The target is a PhoU domain-containing protein from a Synergistaceae bacterium.

Target sequence: MGPRFLDRNLIPASPIAAVEAVRKELVRMGLLTLDMIRDVRTAFLENDRRMIDQVLQTEKVVNELTREIMSFSTDLMQVSLPPVLSSSLSFYVNGVGDVERIGDHAENLIELYEYKIEHNLTFSDLATKEFEVMMDLSEKAVRLSVEALDTADDMKAKQVLKLEDEIDAMERDLRKRHIDRLNQGVCNPGAGVIFIDILSNLERVGDHANNIALIVKDINVIRGKEA

Starting minibinder sequence: MKYSKKIDLKEVVSKFASISEKLKNNGGDFSDEEKKEIIEEIKEAIELLENGLYLSPSGNEYTDEMIKAILDWFYKLYRDFKEQ

Computed backbone of the complex, before any changes:
């Protein structure tokens, strides 16, 4: 499904409305990545193979929106924009990359699920609980970052920054625990390789959600300084 | 930089899965031919792990600590199985 908000007639008619359209499309793109993260969770925790095609199809839409937003924004940058609006557009354009990368990591995660079931790998109950916690933190970071972008909510952006710190710390802790399990002979290399790769992808999701939150904070600063 | 070759750890996971299936299916009672096959697969996994910079299934680099833990796991399996 193509863009919903990017109307090229807005560029000459109302550059203010055109920049707002970029923001709205970026938020829609972010909500699609949130759907992908939720589908990944469902795949792993409910062993729902139908999520594979759903995540991969949504990833294609996210990639199309990336191209459409960038093309629209390039055309919009040719118009003389007031400084606050020009700066806002630049921040939104930077955010497109972070949102697209959340989609990329969700694609990596669903491919890890597919690989896990192909090789009949299972996680222990403990590893499953650890996955669920890490997944829930990463999902919440994405949700709050997109909501913060949608409403310019500085408080939600601050919550994302804190969540990113938690995700970073948890990734390091769980990676250490799983290396210890391998050394003790409790965990096998197949499960271990997949689990550590999941942690790496979820940490990157948190990192990109944090970047989106920083964009919101930067936009709020330039809006507060425009008198 | 320690680039001698890039190894996709999917291949290591595949070797582990093949070995694990053979160990489950035989119930621990192996012919000499079955033992030789399992030992050769373990050696192949060890050789893959000793020979390069390692990428995760999604393309992330692994730390030396993680690779060493996986390698030590296969060495333990090799020693234990060979001594049977």
């Amino acid at each position: 499904m193509g863009p919903r908000f990017l109307d090229r007639n807005l560029i000459p008619a109302s550059p203010i409305a055109a920049v707002e359209a970029v923001r709205k499309e970026l938020v829609r793109m972010g909500l699609l990545t949130l759907d992908m993260i939720r589908d990944v969770r469902t795949a792993f925790l409910e062993n729902d193979r139908r999520m594979i095609d759903q995540v991969l199809q949504t990833e294609k839409v996210v990639n199309e929106l990336t191209r459409e937003i960038m093309s629209f924004s390039t055309d919009l940058m040719q118009v003389s924009l007031p400084p606050v609006l020009s700066s806002s557009l630049s921040f939104y354009v930077n955010g497109v990359g972070d949102v697209e990368r959340i989609g990329d990591h969700a694609e990596n995660l669903i491919e890890l699920y597919e690989y896990k079931i192909e090789h009949n790998l299972t996680f222990s109950d403990l590893a499953t609980k650890e996955f669920e916690v890490m997944m829930d933190l990463s999902e919440k970071a994405v949700r709050l970052s997109v909501e913060a972008l949608d409403t310019a909510d500085d408080m939600k952006a601050k919550q994302v920054l804190k969540l990113e710190d938690e995700i970073d710390a948890m990734e390091r802790d769980l990676r250490k625990r799983h290396i210890d399990r391998l050394n003790q002979g409790v965990c096998n290399p197949g499960a271990g390789v997949i689990f550590i790769d999941i942690l790496s992808n979820l940490e990157r999701v948190g990192d990109h959600a944090n970047n989106i939150a920083l964009i919101v904070k930067d936009i709020n600063v330039i809006r507060g300084k425009e008198a | 930089m320690k680039y001698s070759k890039k190894i996709d750890l999917k291949e290591v996971v595949s070797k582990f899965a093949s070995i694990s299936e053979k160990l489950k299916n035989n119930g621990g009672d192996f012919s000499d031919e079955e033992k030789k096959e399992i030992i050769e697969e373990i050696k192949e996994a060890i050789e893959l792990l000793e020979n390069g910079l390692y990428l995760s299934p999604s393309g992330n680099e692994y730390t030396d600590e993680m690779i060493k833990a996986i390698l030590d796991w296969f060495y333990k399996l090799y020693r234990d199985f060979k001594e049977q």

All structures and binding effects described here are predicted by computation; none is measured at the bench.

Step 1 puts aspartate in place of Ser14, in the binder's first helix, and is predicted to be tolerated, with no real gain. The starting design has no reliable placement on the target, whereas in the variant Asp14 accepts hydrogen bonds from the target's Tyr115 and His119. These do not lift the design, so the starting sequence remains the reference.

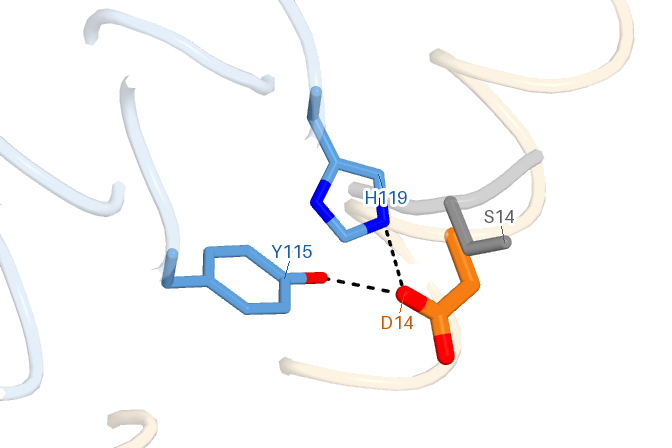
Aspartate in place of binder Ser14, near target Tyr115 and His119, with the old side chain gray, the new one orange and target residues blue. These views use one predicted model apiece and draw its polar contacts as dashes; the description keeps to bonds found in a majority of the models.

Step 2, lysine in place of Glu65 in the binder's third helix, is expected to hurt. Neither version settles into a dependable binding mode, so contacts cannot explain the cost of reversing this charge. Glu65 stays.

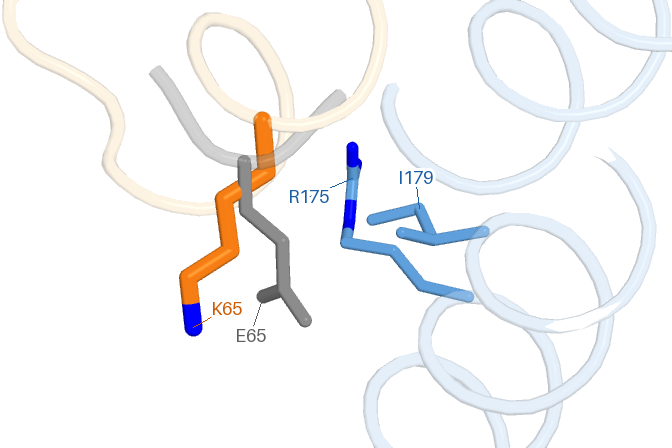
Lysine in place of binder Glu65, with target Arg175 and Ile179.

Step 3 combines isoleucine in place of Ser58, in a binder loop, with isoleucine in place of Phe74, in the third helix. The calculation disfavors the pair. The complex is still poorly defined, and the loss cannot be assigned to either mutation. Both are dropped.

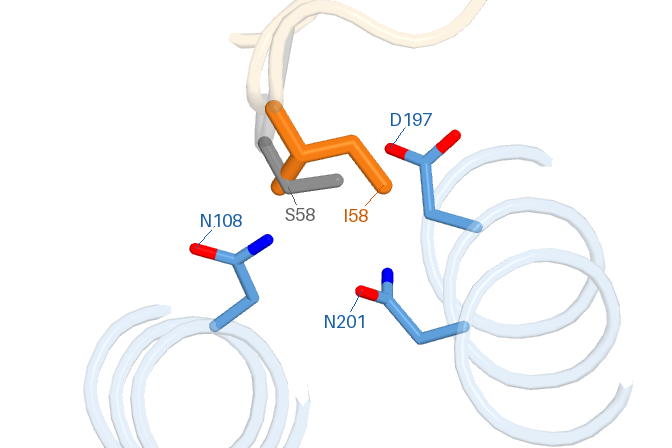
Isoleucine in place of binder Ser58, with target Asn108, Asp197 and Asn201.

In step 4, glutamate in place of Met66 in the third helix is predicted to be advantageous. The binder now takes up a defined position, with Glu66 forming a salt bridge to the target's Arg175 and resting against its Ile179 and Ile196. Glutamate keeps a short hydrocarbon stretch for the isoleucines and adds a charge that methionine lacks, which plausibly anchors the helix. This variant becomes the reference.

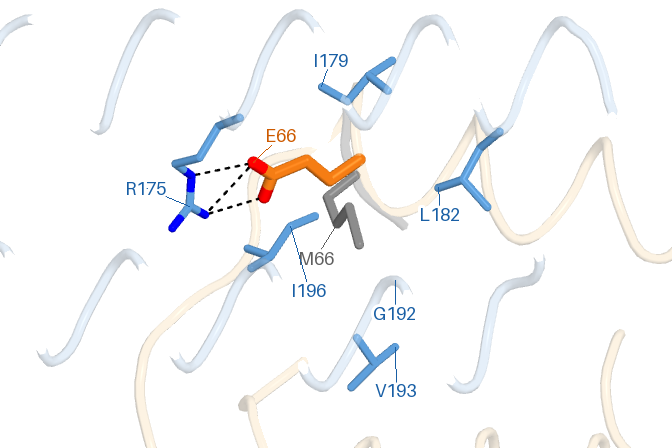
Glutamate in place of binder Met66, with target Arg175, Ile179, Leu182, Gly192, Val193 and Ile196.

Step 5 introduces aspartate in place of Ser14 together with isoleucine in place of Tyr62, in the loop, and is expected to help. Ser14 hydrogen-bonds to target Tyr115 alone, while Asp14 also reaches His119. Tyr62 lies against target Val193 and Ile196 and hydrogen-bonds to the Val193 backbone, but Ile62 only grazes Arg175 and Ile196. The binder's Pro57 also loses contact with target Asp197.

The gain could come from the added polar contact, from less bulk in the loop, or from both. Step 1 tested Asp14 in a different background and cannot settle this. Both mutations enter the reference.

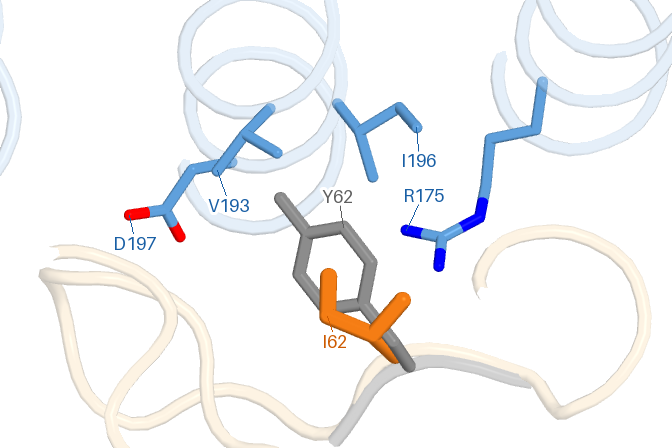
Isoleucine in place of binder Tyr62, with target Arg175, Val193, Ile196 and Asp197.

Serine in place of Glu66, in step 6, is predicted to be damaging. The salt bridge to target Arg175 disappears, and the short side chain hardly reaches Ile179 and Ile196. Charge and length both appear useful here, although serine removes them together. Glu66 is retained.

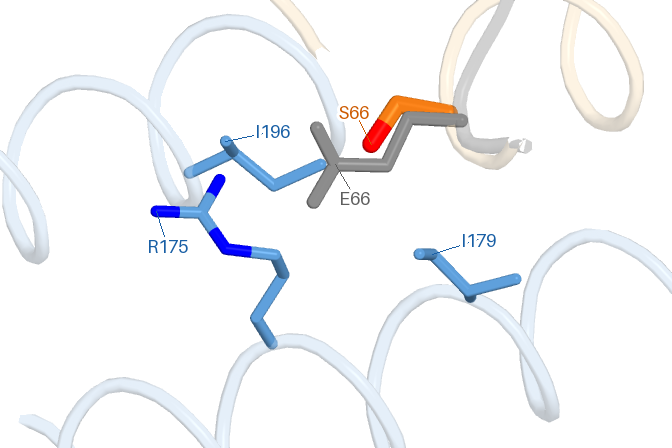
Serine in place of binder Glu66, with target Arg175, Ile179 and Ile196.

Step 7 makes two loop mutations, leucine in place of Pro57 and lysine in place of Ile62, and is strongly disfavored by the calculation. In the reference, Pro57 sits against the target's Leu112 and Val193, and Ile62 brushes Arg175 and Ile196. The variant has no trustworthy placement. Losing proline may loosen the loop, and lysine may be repelled by Arg175, but the two effects are not separated. Neither mutation is kept.

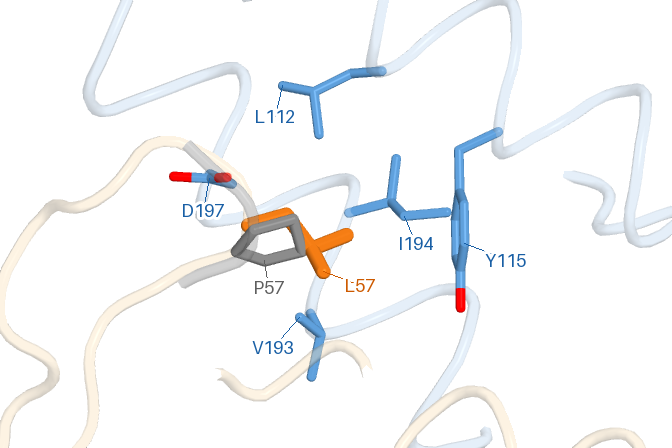
Leucine in place of binder Pro57, with target Leu112, Tyr115, Val193, Ile194 and Asp197.

In step 8, threonine in place of Ser58 is predicted to be tolerated. Like serine, it touches target Asn108, hydrogen-bonds to Asp197 and Asn201, and also binds Asp197 through its backbone. It adds packing against Leu112 and Asp197, and the binder's Pro57 regains contact with Asp197. The shared hydroxyl probably does the useful work, since the extra methyl brings no clear benefit. The reference keeps Ser58.

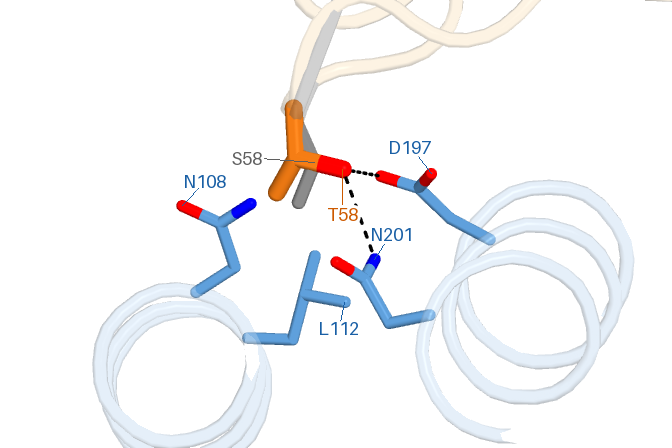
Threonine in place of binder Ser58, with target Asn108, Leu112, Asp197 and Asn201.

Step 9, arginine in place of Glu65, is expected to hurt. Glu65 lies against target Ile179, which arginine only skims. Since lysine also fares poorly here, positive charge may be unwelcome near the target's Arg175, though Glu65 makes no salt bridge to it. The mutation is set aside.

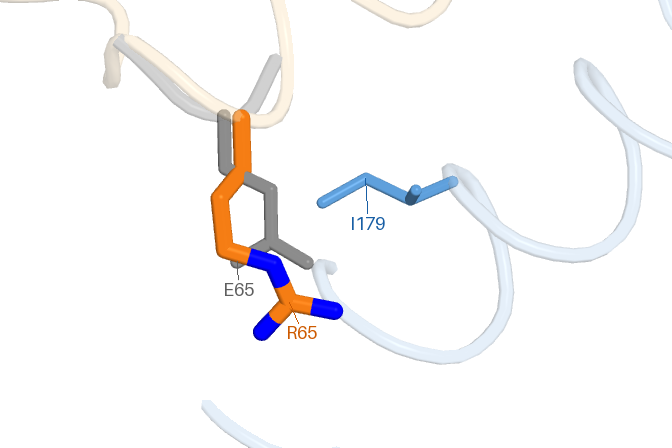
Arginine in place of binder Glu65, with target Ile179.

With arginine in place of Glu66, step 10 is predicted to be severely damaging. Glutamate pairs with target Arg175 and packs against Ile179 and Ile196, whereas the arginine variant finds no reliable binding mode. Turning attraction into repulsion would explain why this costs more than serine does. The reference is unchanged.

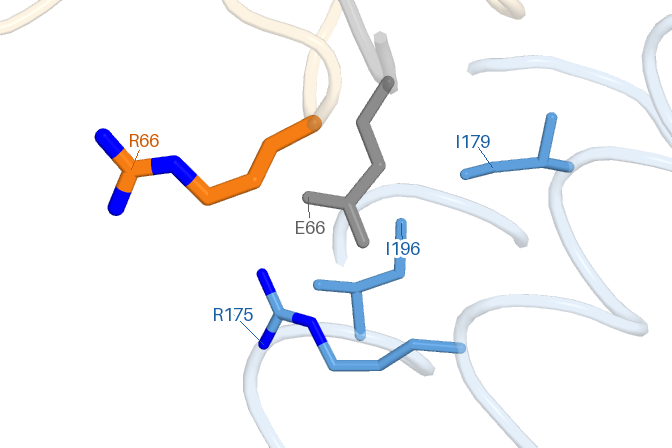
Arginine in place of binder Glu66, with the variant overlaid on the earlier design's pose beside target Arg175, Ile179 and Ile196.

Step 11 pairs glutamate in place of Asn60, in the loop, with asparagine in place of Phe74, and is expected to hurt badly. In the reference, Asn60 hydrogen-bonds to target Asp197 and touches Ser200, while Phe74 covers target Pro189. With the mutations, the complex becomes uncertain. Glutamate would face a like charge, and asparagine is a poor substitute for a nonpolar ring, so either could be responsible. Both are discarded.

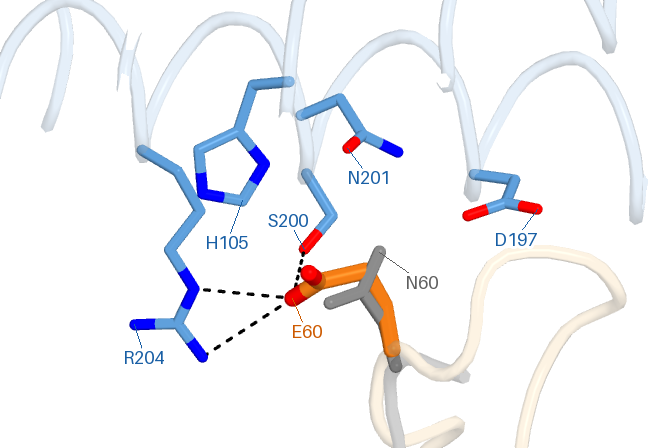
Glutamate in place of binder Asn60, with target His105, Asp197, Ser200, Asn201 and Arg204.

The mutation in step 12, tryptophan in place of Phe16 in the first helix, is favored by the calculation. Phe16 contacts the target's Leu121, Asn188, Pro189 and Gly190. Tryptophan gives up Leu121, keeps the rest and adds a hydrogen bond to Asn188. Its indole offers both a flat surface and an NH donor, which seems to suit this partly polar patch. Elsewhere, binder Pro57 gains contact with target Asp197 and binder Trp73 with target Leu182, while binder Ile70 leaves Pro189. Trp16 joins the reference.

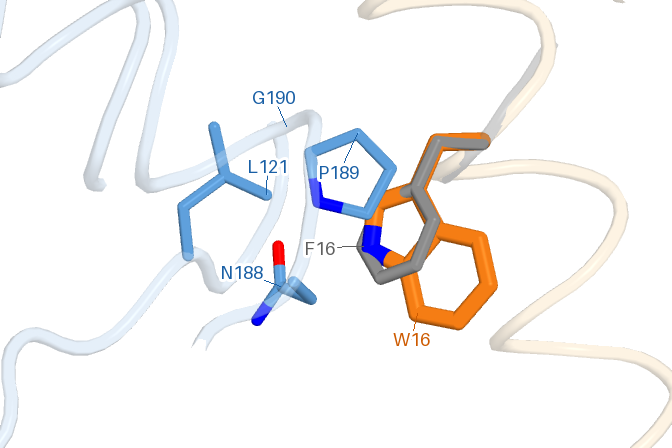
Tryptophan in place of binder Phe16, with target Leu121, Asn188, Pro189 and Gly190.

Step 13 tries lysine in place of Glu61, in the loop, and glycine in place of Phe74. Together they are predicted to be very damaging. Either residue at position 61 makes only glancing contact with target Arg175, and Gly74 loses the ring's hold on Pro189. The binder's Trp16 lets go of target Asn188 and Gly190, while its Ser20 hydrogen-bonds to Asn188 and its Ile70 returns to Pro189. Glycine may unsettle the helix and the aromatic packing, but the charge reversal could also contribute. Neither is carried forward.

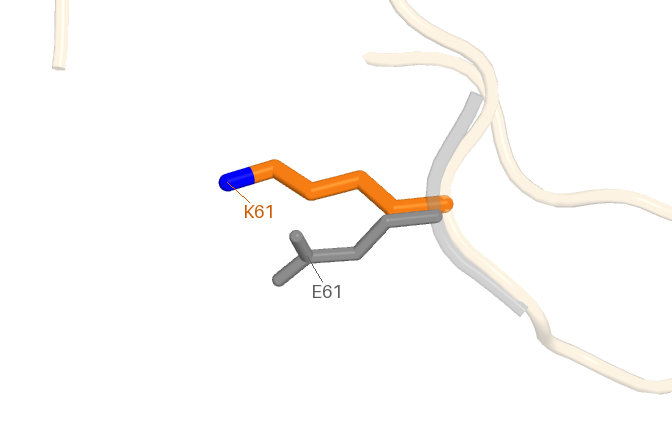
Lysine in place of binder Glu61, with no target residue near enough to be drawn.

Arginine in place of Pro57, in step 14, is heavily disfavored by the calculation. It forms a salt bridge with target Glu111 but abandons proline's packing on Leu112, Val193 and Asp197. Binder Ser56 loses contact with Asp197, and Ser58 loses both its contact with Asn108 and its backbone hydrogen bond to Asp197, although binder Val13 gains target Ile194. Proline apparently holds the loop in a shape that serves its neighbors, and a new salt bridge does not make up for losing it. Pro57 stays.

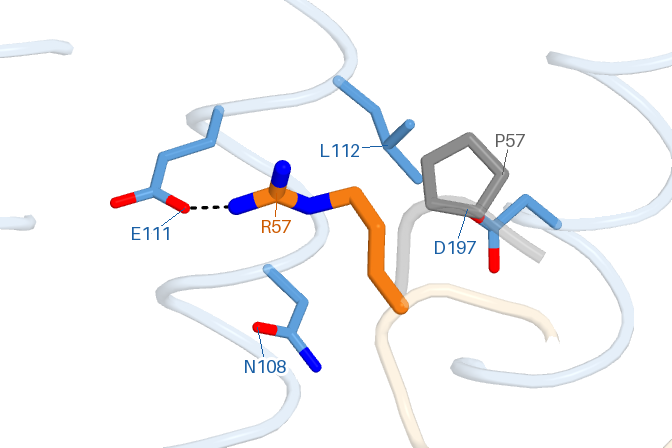
Arginine in place of binder Pro57, with the old binder overlaid on the new pose beside target Asn108, Glu111, Leu112 and Asp197.

Step 15 puts valine in place of Ile62 and is expected to help. Valine keeps the faint contact with target Arg175 and loses the one with Ile196. No added contact explains the gain, though a smaller branched side chain may let the loop sit more comfortably. Val62 goes into the reference.

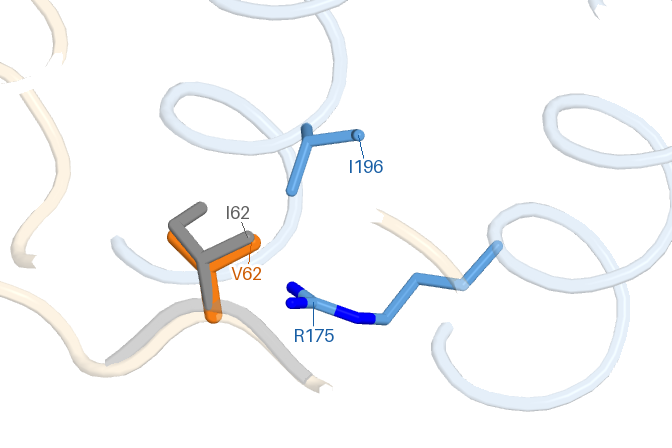
Valine in place of binder Ile62, with target Arg175 and Ile196.

In step 16, methionine in place of Val62 is predicted to be highly damaging. Methionine packs against target Ile196, where valine only grazes Arg175, so the contacts alone do not account for the loss. The results at this position suggest that a compact side chain matters more than reaching the target. Val62 is kept.

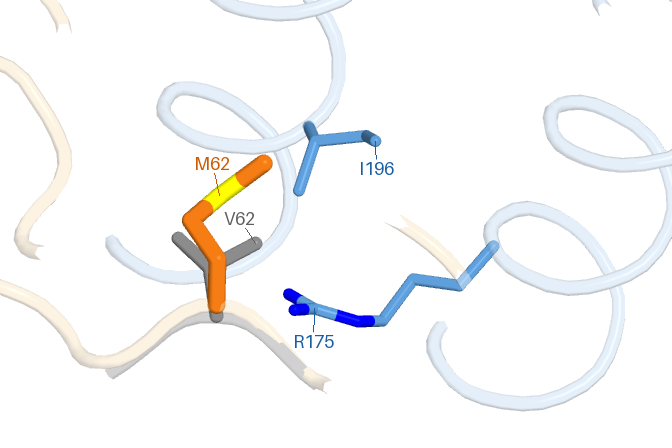
Methionine in place of binder Val62, with target Arg175 and Ile196.

Step 17 returns to threonine in place of Ser58, which is again predicted to be tolerated. The hydrogen bonds to target Asp197 and Asn201 and the contact with Asn108 persist, and added packing on Leu112 and Asp197 makes no appreciable difference. Ser58 remains in the reference.

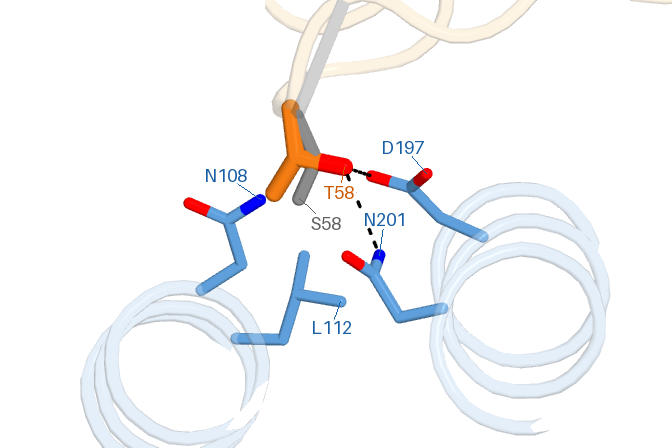
Threonine in place of binder Ser58, with target Asn108, Leu112, Asp197 and Asn201.

The best design overall is the reference set in step 15, carrying Asp14, Trp16, Val62 and Glu66. The calculation favors it far above the starting sequence and models its interface with confidence.

Final sequence: MKYSKKIDLKEVVDKWASISEKLKNNGGDFSDEEKKEIIEEIKEAIELLENGLYLSPSGNEVTDEEIKAILDWFYKLYRDFKEQ

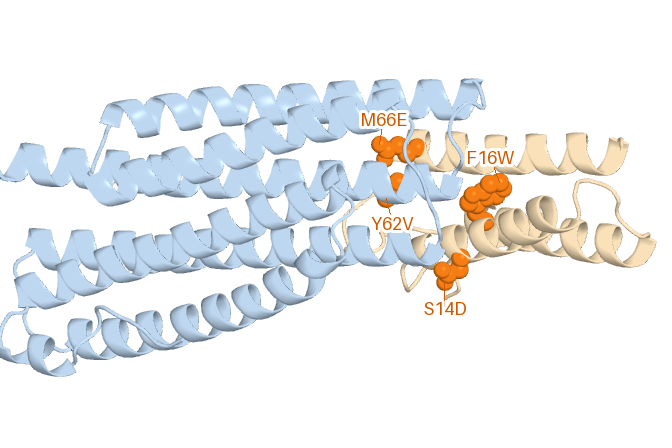
The whole final complex, with the target pale blue, the binder pale orange and side chains that differ from the start as orange spheres.

Against this target, the predictions favor an acidic side chain at binder position 66, long enough to pair with target Arg175 while lying on Ile179 and Ile196, with Glu65 beside it. They favor tryptophan at position 16, against the target's Asn188, Pro189 and Gly190. Binder Trp73 and Phe74 also cover Pro189, although Phe74 is never tested alone. Along the first helix, nonpolar Leu9 and Val13 meet target Val193, and Asp14 hydrogen-bonds to target Tyr115, though its own benefit is unproven.

In the binder's loop, the predictions favor rigid Pro57 against target Leu112 and Val193, with small polar neighbors around target Asp197: Ser56, serine or threonine at 58, and Asn60, which also reaches target Arg204. Position 62 does best with compact valine. The calculations argue against positive charge at 65 or 66, a short serine at 66, a long side chain at 62, and trading Pro57 for a salt bridge at the expense of the loop's fit.